Designing a minibinder against a bacterial SCP-2 protein

How does a small protein grip a surface that mixes oily side chains, charges and exposed backbone? That was the problem posed by our target, a bacterial SCP-2 sterol transfer family protein. At this site, helices bearing leucine and methionine lay beside the edge of a strand, with acidic and basic residues nearby. Every structure and binding effect described here came from computation, and none was measured experimentally.

The target sequence: MLESLADTINADAALVRRGRYVNATMLWDLGDERYAVAIEHGRVVSVQKPHVMATWTFAVRAPLSEWQEFWHADPKPGSHDILALLRRQVAVVEGDLHPFMANLMYFKGVLAAPRQGAK

The starting binder, 71 residues long: SVRELIQAAKDEFKKAAEDMTDDEVMAGALVLSQRIKKLINENPDDDDVETYEVTLEVNGMKLIGHFKRQN

Structure prediction before any mutation:
Amino acid sequence: MLESLADTINADAALVRRGRYVNATMLWDLGDERYAVAIEHGRVVSVQKPHVMATWTFAVRAPLSEWQEFWHADPKPGSHDILALLRRQVAVVEGDLHPFMANLMYFKGVLAAPRQGAK
Amino acid sequence: SVRELIQAAKDEFKKAAEDMTDDEVMAGALVLSQRIKKLINENPDDDDVETYEVTLEVNGMKLIGHFKRQN
Repeated sequence: MLESLADTINADAALVRRGRYVNATMLWDLGDERYAVAIEHGRVVSVQKPHVMATWTFAVRAPLSEWQEFWHADPKPGSHDILALLRRQVAVVEGDLHPFMANLMYFKGVLAAPRQGAK
Repeated sequence: SVRELIQAAKDEFKKAAEDMTDDEVMAGALVLSQRIKKLINENPDDDDVETYEVTLEVNGMKLIGHFKRQN
């Protein structure tokens, strides 16, 4: 599902620079699937399904149907921004909240990266 | 107790956040999370808990923070 994520994010120099102080592993939870996205200095260095004993810094969780609408090139109002998903209580952020909250604009870009493949 | 101090901080923030935009709530939640960490670390004799799970639910947005006690 997110196999090309690293290439997409790392090719966007502005996004990488925006996250240059970010060193964290984000668990991207799509419901039935989840991915550990490891980030060093704003670059995605691995995207892997977590091992049973894996750890992460924080998780962003929502059903796949919500992510599918979020990733449309022109998402519906209420599905266009991660904060809108949080306000509708269809998404949750869990764990060490500091990297997410302190780097909100970076993570908005990361979560929206799959949109670049949509036309 | 440290749990009571945390709850008081959450209640104060929730009231202060009533007129905030989503972005302002997130900025305030960052400050609140830093305060919770400080409360946990300043009260080492309060209990044996190593990790606190604190739910920050403001203006519909739900964040579940995990705060580890530092030695």

The binder set its second helix against the target's helices and paired its second strand with the target's strand. A script chose mutations, and each mutant was compared with the working design, meaning the best so far.

We began with A29S, in the binder's second helix, where alanine grazed target Met101. Predicted binding was essentially unchanged, and the starting design stayed. Serine made the same marginal contact, so its hydroxyl apparently had little to offer.

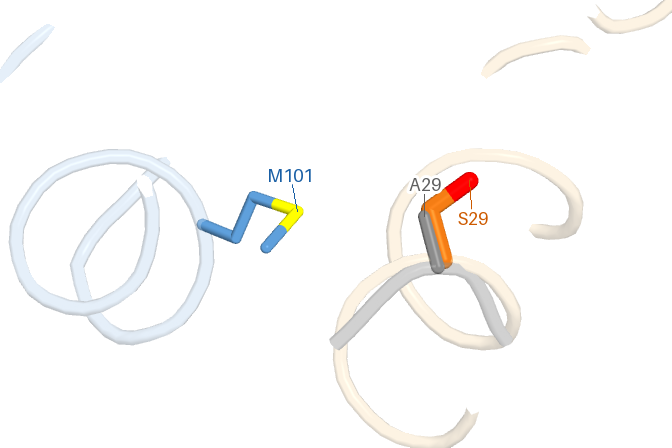
A29S beside target Met101, with the old side chain gray, the new one orange and the target's residues blue. Each close-up shows one of several predicted models, with close polar atoms joined by dashes; the text counts only contacts that most of the models share.

On the same helix, D22K replaced an aspartate that lay against target Leu83 and formed a salt bridge with Arg87. Predicted binding was far weaker. Lysine touched both residues, but the bridge was gone, as was binder Lys62's contact with target Val92. A positive charge beside arginine was probably unwelcome.

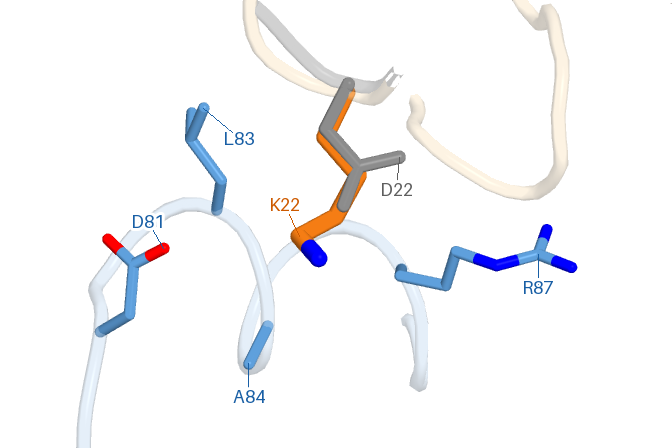
D22K with target Asp81, Leu83, Ala84 and Arg87.

M26G changed a methionine one turn along, nestled against target Leu83, Phe100 and Leu104. This mutant underperformed badly in silico. Glycine merely brushed target Met101, presumably leaving the hydrophobic patch unfilled, and its flexibility may also have loosened the helix.

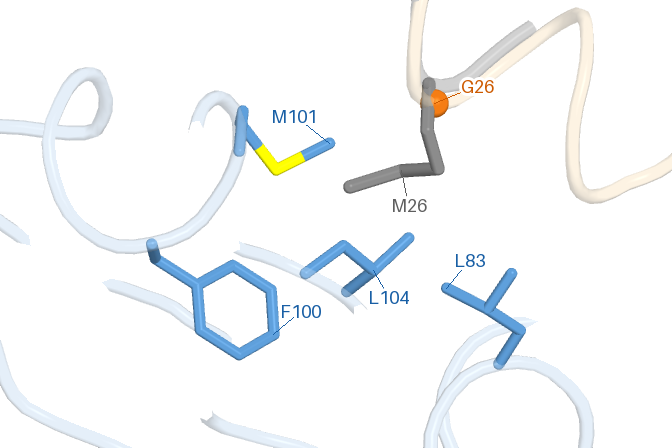
M26G with target Leu83, Phe100, Met101 and Leu104.

V49E altered a binder loop valine that had no lasting contact with the target. Predicted affinity hardly moved. Glutamate found no partner either, which likely explained the indifference.

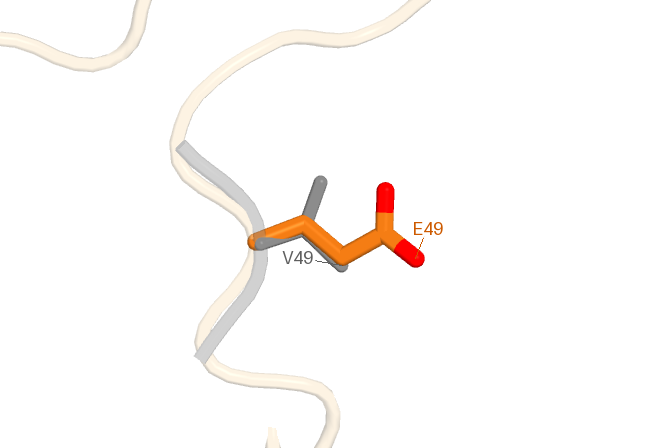
V49E, with no target residue near enough to be drawn.

I64V took us to the binder's second strand, where isoleucine rested on target Val92 and Glu94 and shared backbone hydrogen bonds with Val93 and Gly95. The mutant performed comparably in silico. Valine gave up the Val92 contact but kept the rest, suggesting that the extra carbon was dispensable while the strands stayed paired.

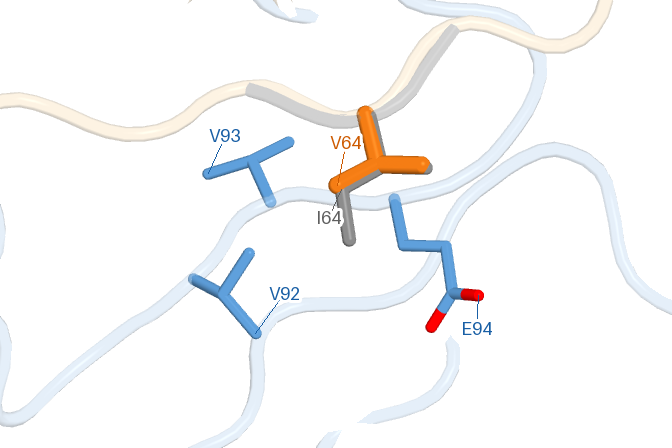
I64V with target Val92, Val93 and Glu94.

In the loop between the binder's strands, N59D changed an asparagine joined to target Arg87 by a backbone hydrogen bond. The mutation was predicted to diminish binding. Aspartate kept that bond, so the contacts did not explain the loss.

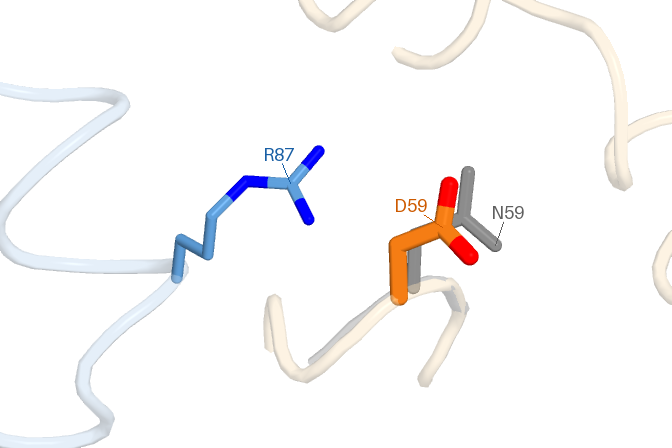
N59D beside target Arg87.

Back on the second helix, Q34L replaced a glutamine that skimmed target His98. Predicted binding held level. Leucine also only skimmed it, probably too peripheral to bury much oily surface.

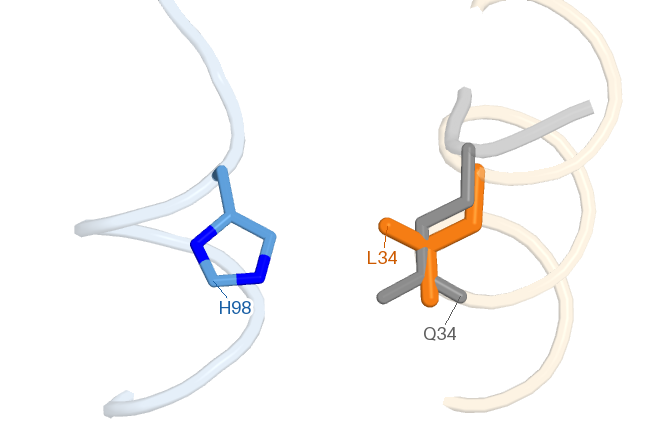
Q34L beside target His98.

G60L changed the binder loop glycine that made a backbone hydrogen bond to target Gln89. The mutant was predicted to bind far worse. No reliable bound arrangement emerged, so its contacts were unknown. Leucine may have crowded the target or distorted the turn.

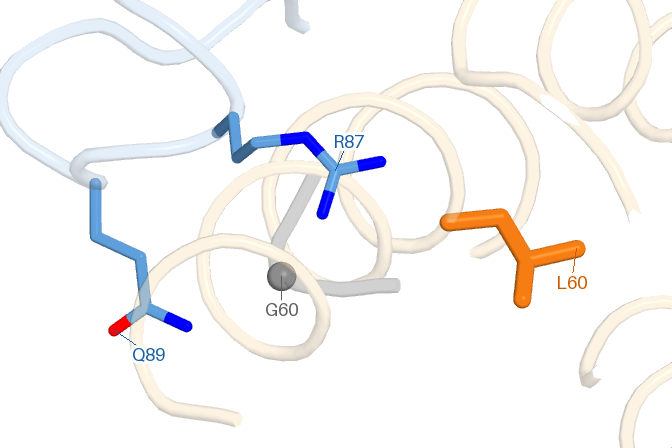
G60L laid onto the earlier design's pose, with target Arg87 and Gln89.

G60S replaced that same glycine, with its bond to target Gln89. Predicted affinity was about that of the working design. Serine preserved the bond and leaned against target Arg87. The turn thus seemed to accept a small polar side chain, without requiring glycine itself.

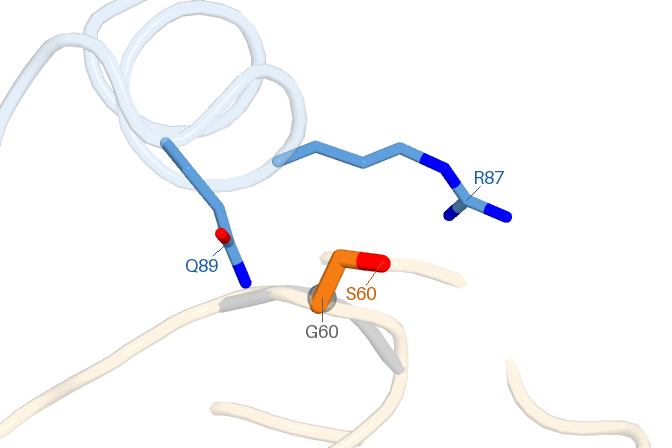
G60S with target Arg87 and Gln89.

D23E lengthened an acidic residue of the second helix that formed a salt bridge with target Lys108. There was no appreciable change in predicted binding. Glutamate retained the bridge and reached target Leu83, but also approached Asp81, so added packing and charge repulsion may have cancelled.

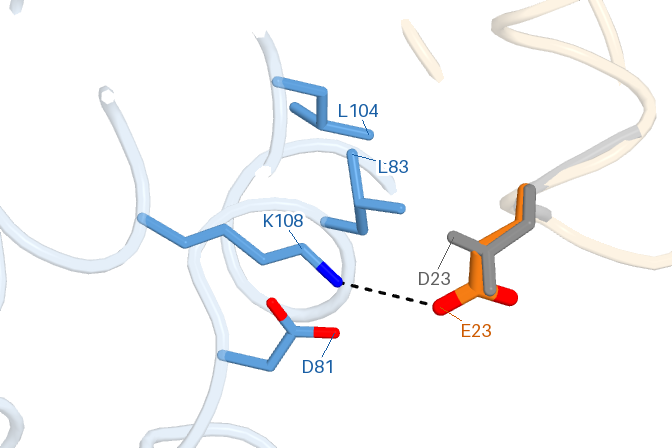
D23E with target Asp81, Leu83, Leu104 and Lys108.

On the second strand, K62R exchanged a lysine lying against target Val92. The mutant was predicted to bind about equally well. Arginine made the same contact, and either long side chain apparently served.

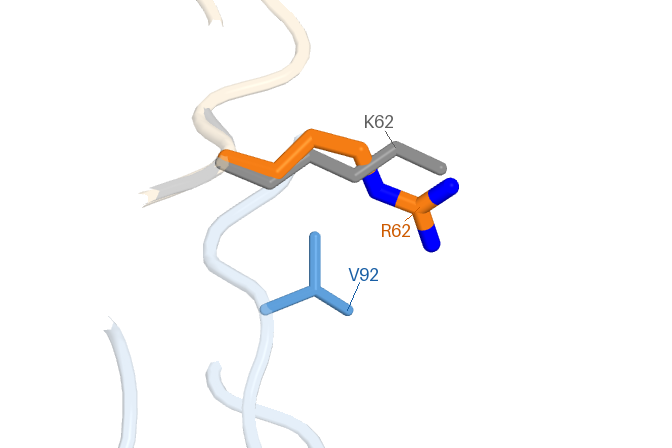
K62R beside target Val92.

Next door, M61F replaced a methionine tucked against target Leu83, Leu86 and Arg87. Predicted affinity was lower. Phenylalanine kept those partners, but binder Asp22 lost touch with target Leu83, and binder Lys62 with target Val92. The rigid ring may have nudged the surfaces apart where flexible methionine had fitted.

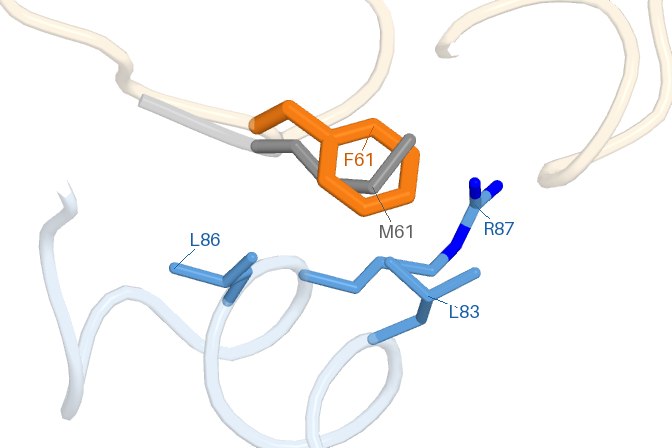
M61F with target Leu83, Leu86 and Arg87.

D22P revisited the helix aspartate that touched target Leu83 and paired with Arg87. It roughly matched the working design in silico, so we still held the starting sequence. Proline kept the Leu83 contact without the salt bridge, while binder Asp23 came near target Asp81. The bridge therefore seemed dispensable, and lysine's penalty more likely reflected its charge or length.

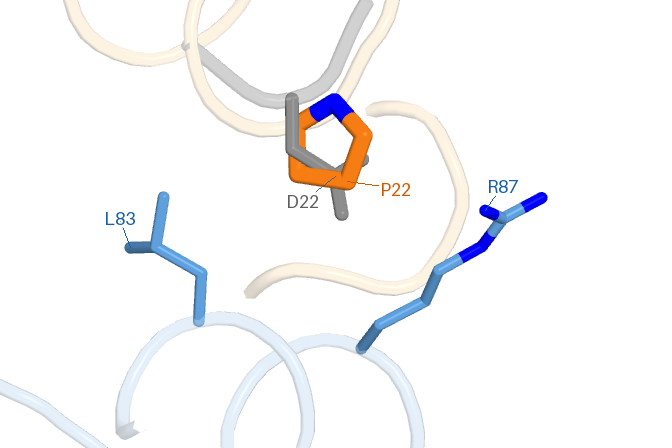
D22P with target Leu83 and Arg87.

M26I replaced the helix methionine that contacted target Leu83, Phe100 and Leu104. Predicted binding was stronger, and this mutant became the working design. Isoleucine kept Leu83 and Leu104 and traded Phe100 for Met101, although binder Asp23 drew near the like-charged target Asp81. Taken with the glycine result, this suggested that the patch needed hydrophobic bulk and suited a compact, branched shape.

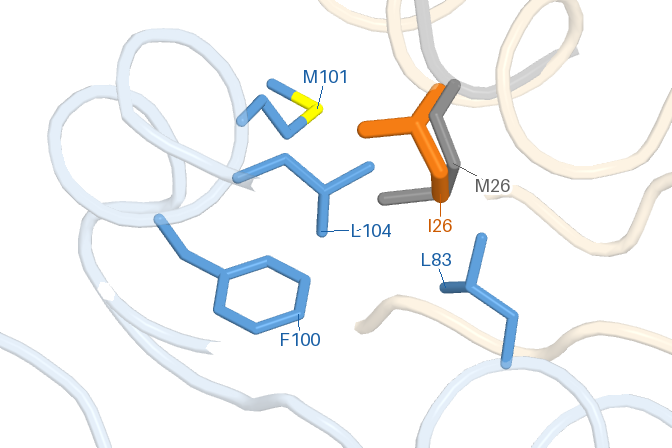
M26I with target Leu83, Phe100, Met101 and Leu104.

On that background, N59Y changed the loop asparagine, which now only grazed target Arg87. Predicted affinity was much lower. Tyrosine made a backbone hydrogen bond to Arg87, but binder Leu63 lost contact with target Leu97. Since aspartate had also fared poorly, asparagine may have supported a loop shape that positioned the strand.

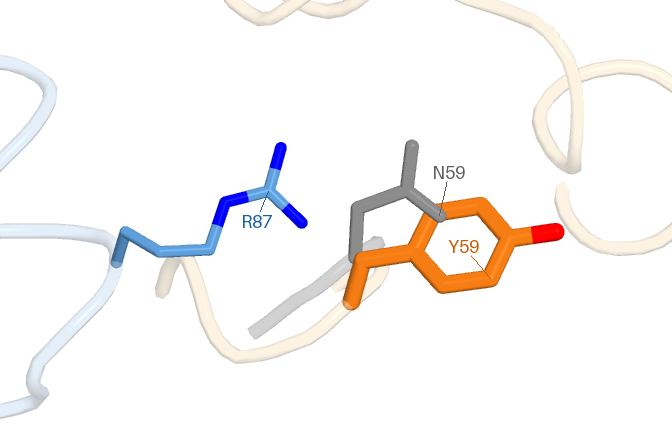
N59Y beside target Arg87.

D22Y put an aromatic ring in place of the helix aspartate, which still touched target Leu83 and bridged to Arg87. The mutant underperformed in silico. Tyrosine lay across target Leu83, Ala84 and Arg87, but binder Met61 lost target Leu83 and binder Lys62 lost target Val92. Like lysine, this large residue seemed to disturb packing elsewhere.

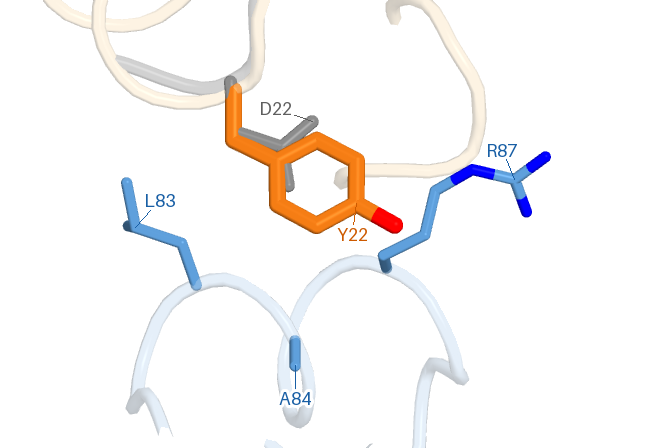
D22Y with target Leu83, Ala84 and Arg87.

G65I changed a glycine in the binder's second strand that scarcely reached target Gly95 and Leu97. The mutation was predicted to boost binding and joined M26I in the working design. Isoleucine settled against Leu97, although binder His66 no longer rested on target Glu94. The new hydrophobic contact probably helped, as may isoleucine's preference for strands.

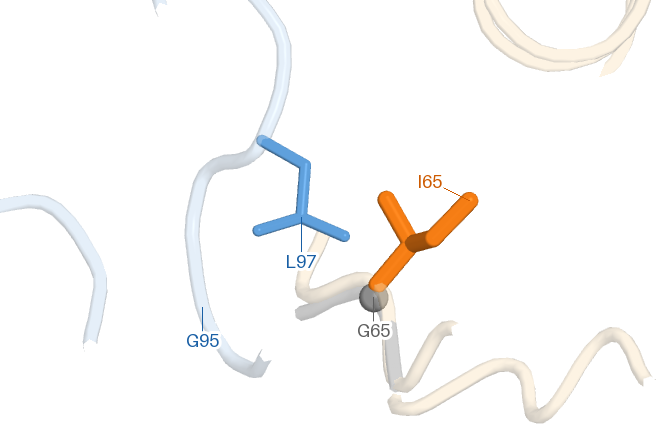
G65I with target Gly95 and Leu97.

The best design overall was M26I+G65I, which had a confidently modelled interface and was predicted to bind far better than the starting binder.

Its sequence: SVRELIQAAKDEFKKAAEDMTDDEVIAGALVLSQRIKKLINENPDDDDVETYEVTLEVNGMKLIIHFKRQN

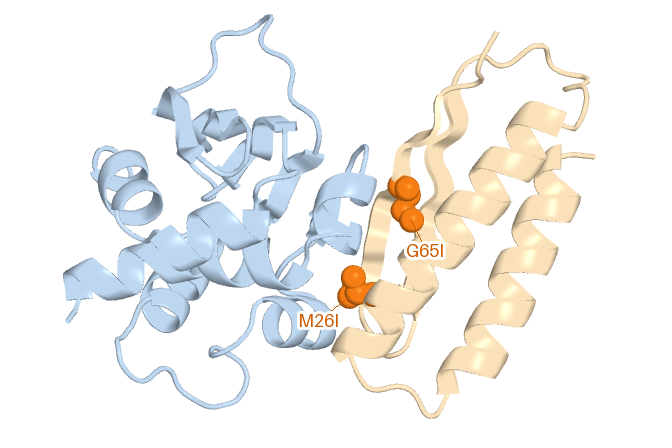
The whole final complex, with the target pale blue, the binder pale orange and the side chains of M26I+G65I as orange spheres.

So what did this target want? The predictions favored branched hydrophobic side chains at binder position 26, against target Leu83, Met101 and Leu104, and at binder position 65, against target Leu97. They preferred flexible methionine to phenylalanine at position 61. Binder Ile64 and His66 supplied the backbone pairing, with valine acceptable at 64, and either acidic residue at 23 could pair with target Lys108. Binder Leu30 and Leu63 added hydrophobic contacts, though neither was varied.

The predictions also favored a compact residue at binder position 22, asparagine at 59, and glycine or serine at 60, while the peripheral mutations made little difference. They argued against emptying position 26, putting lysine or tyrosine at 22 beside target Arg87, and placing bulky residues at 59 or 60 in the turn.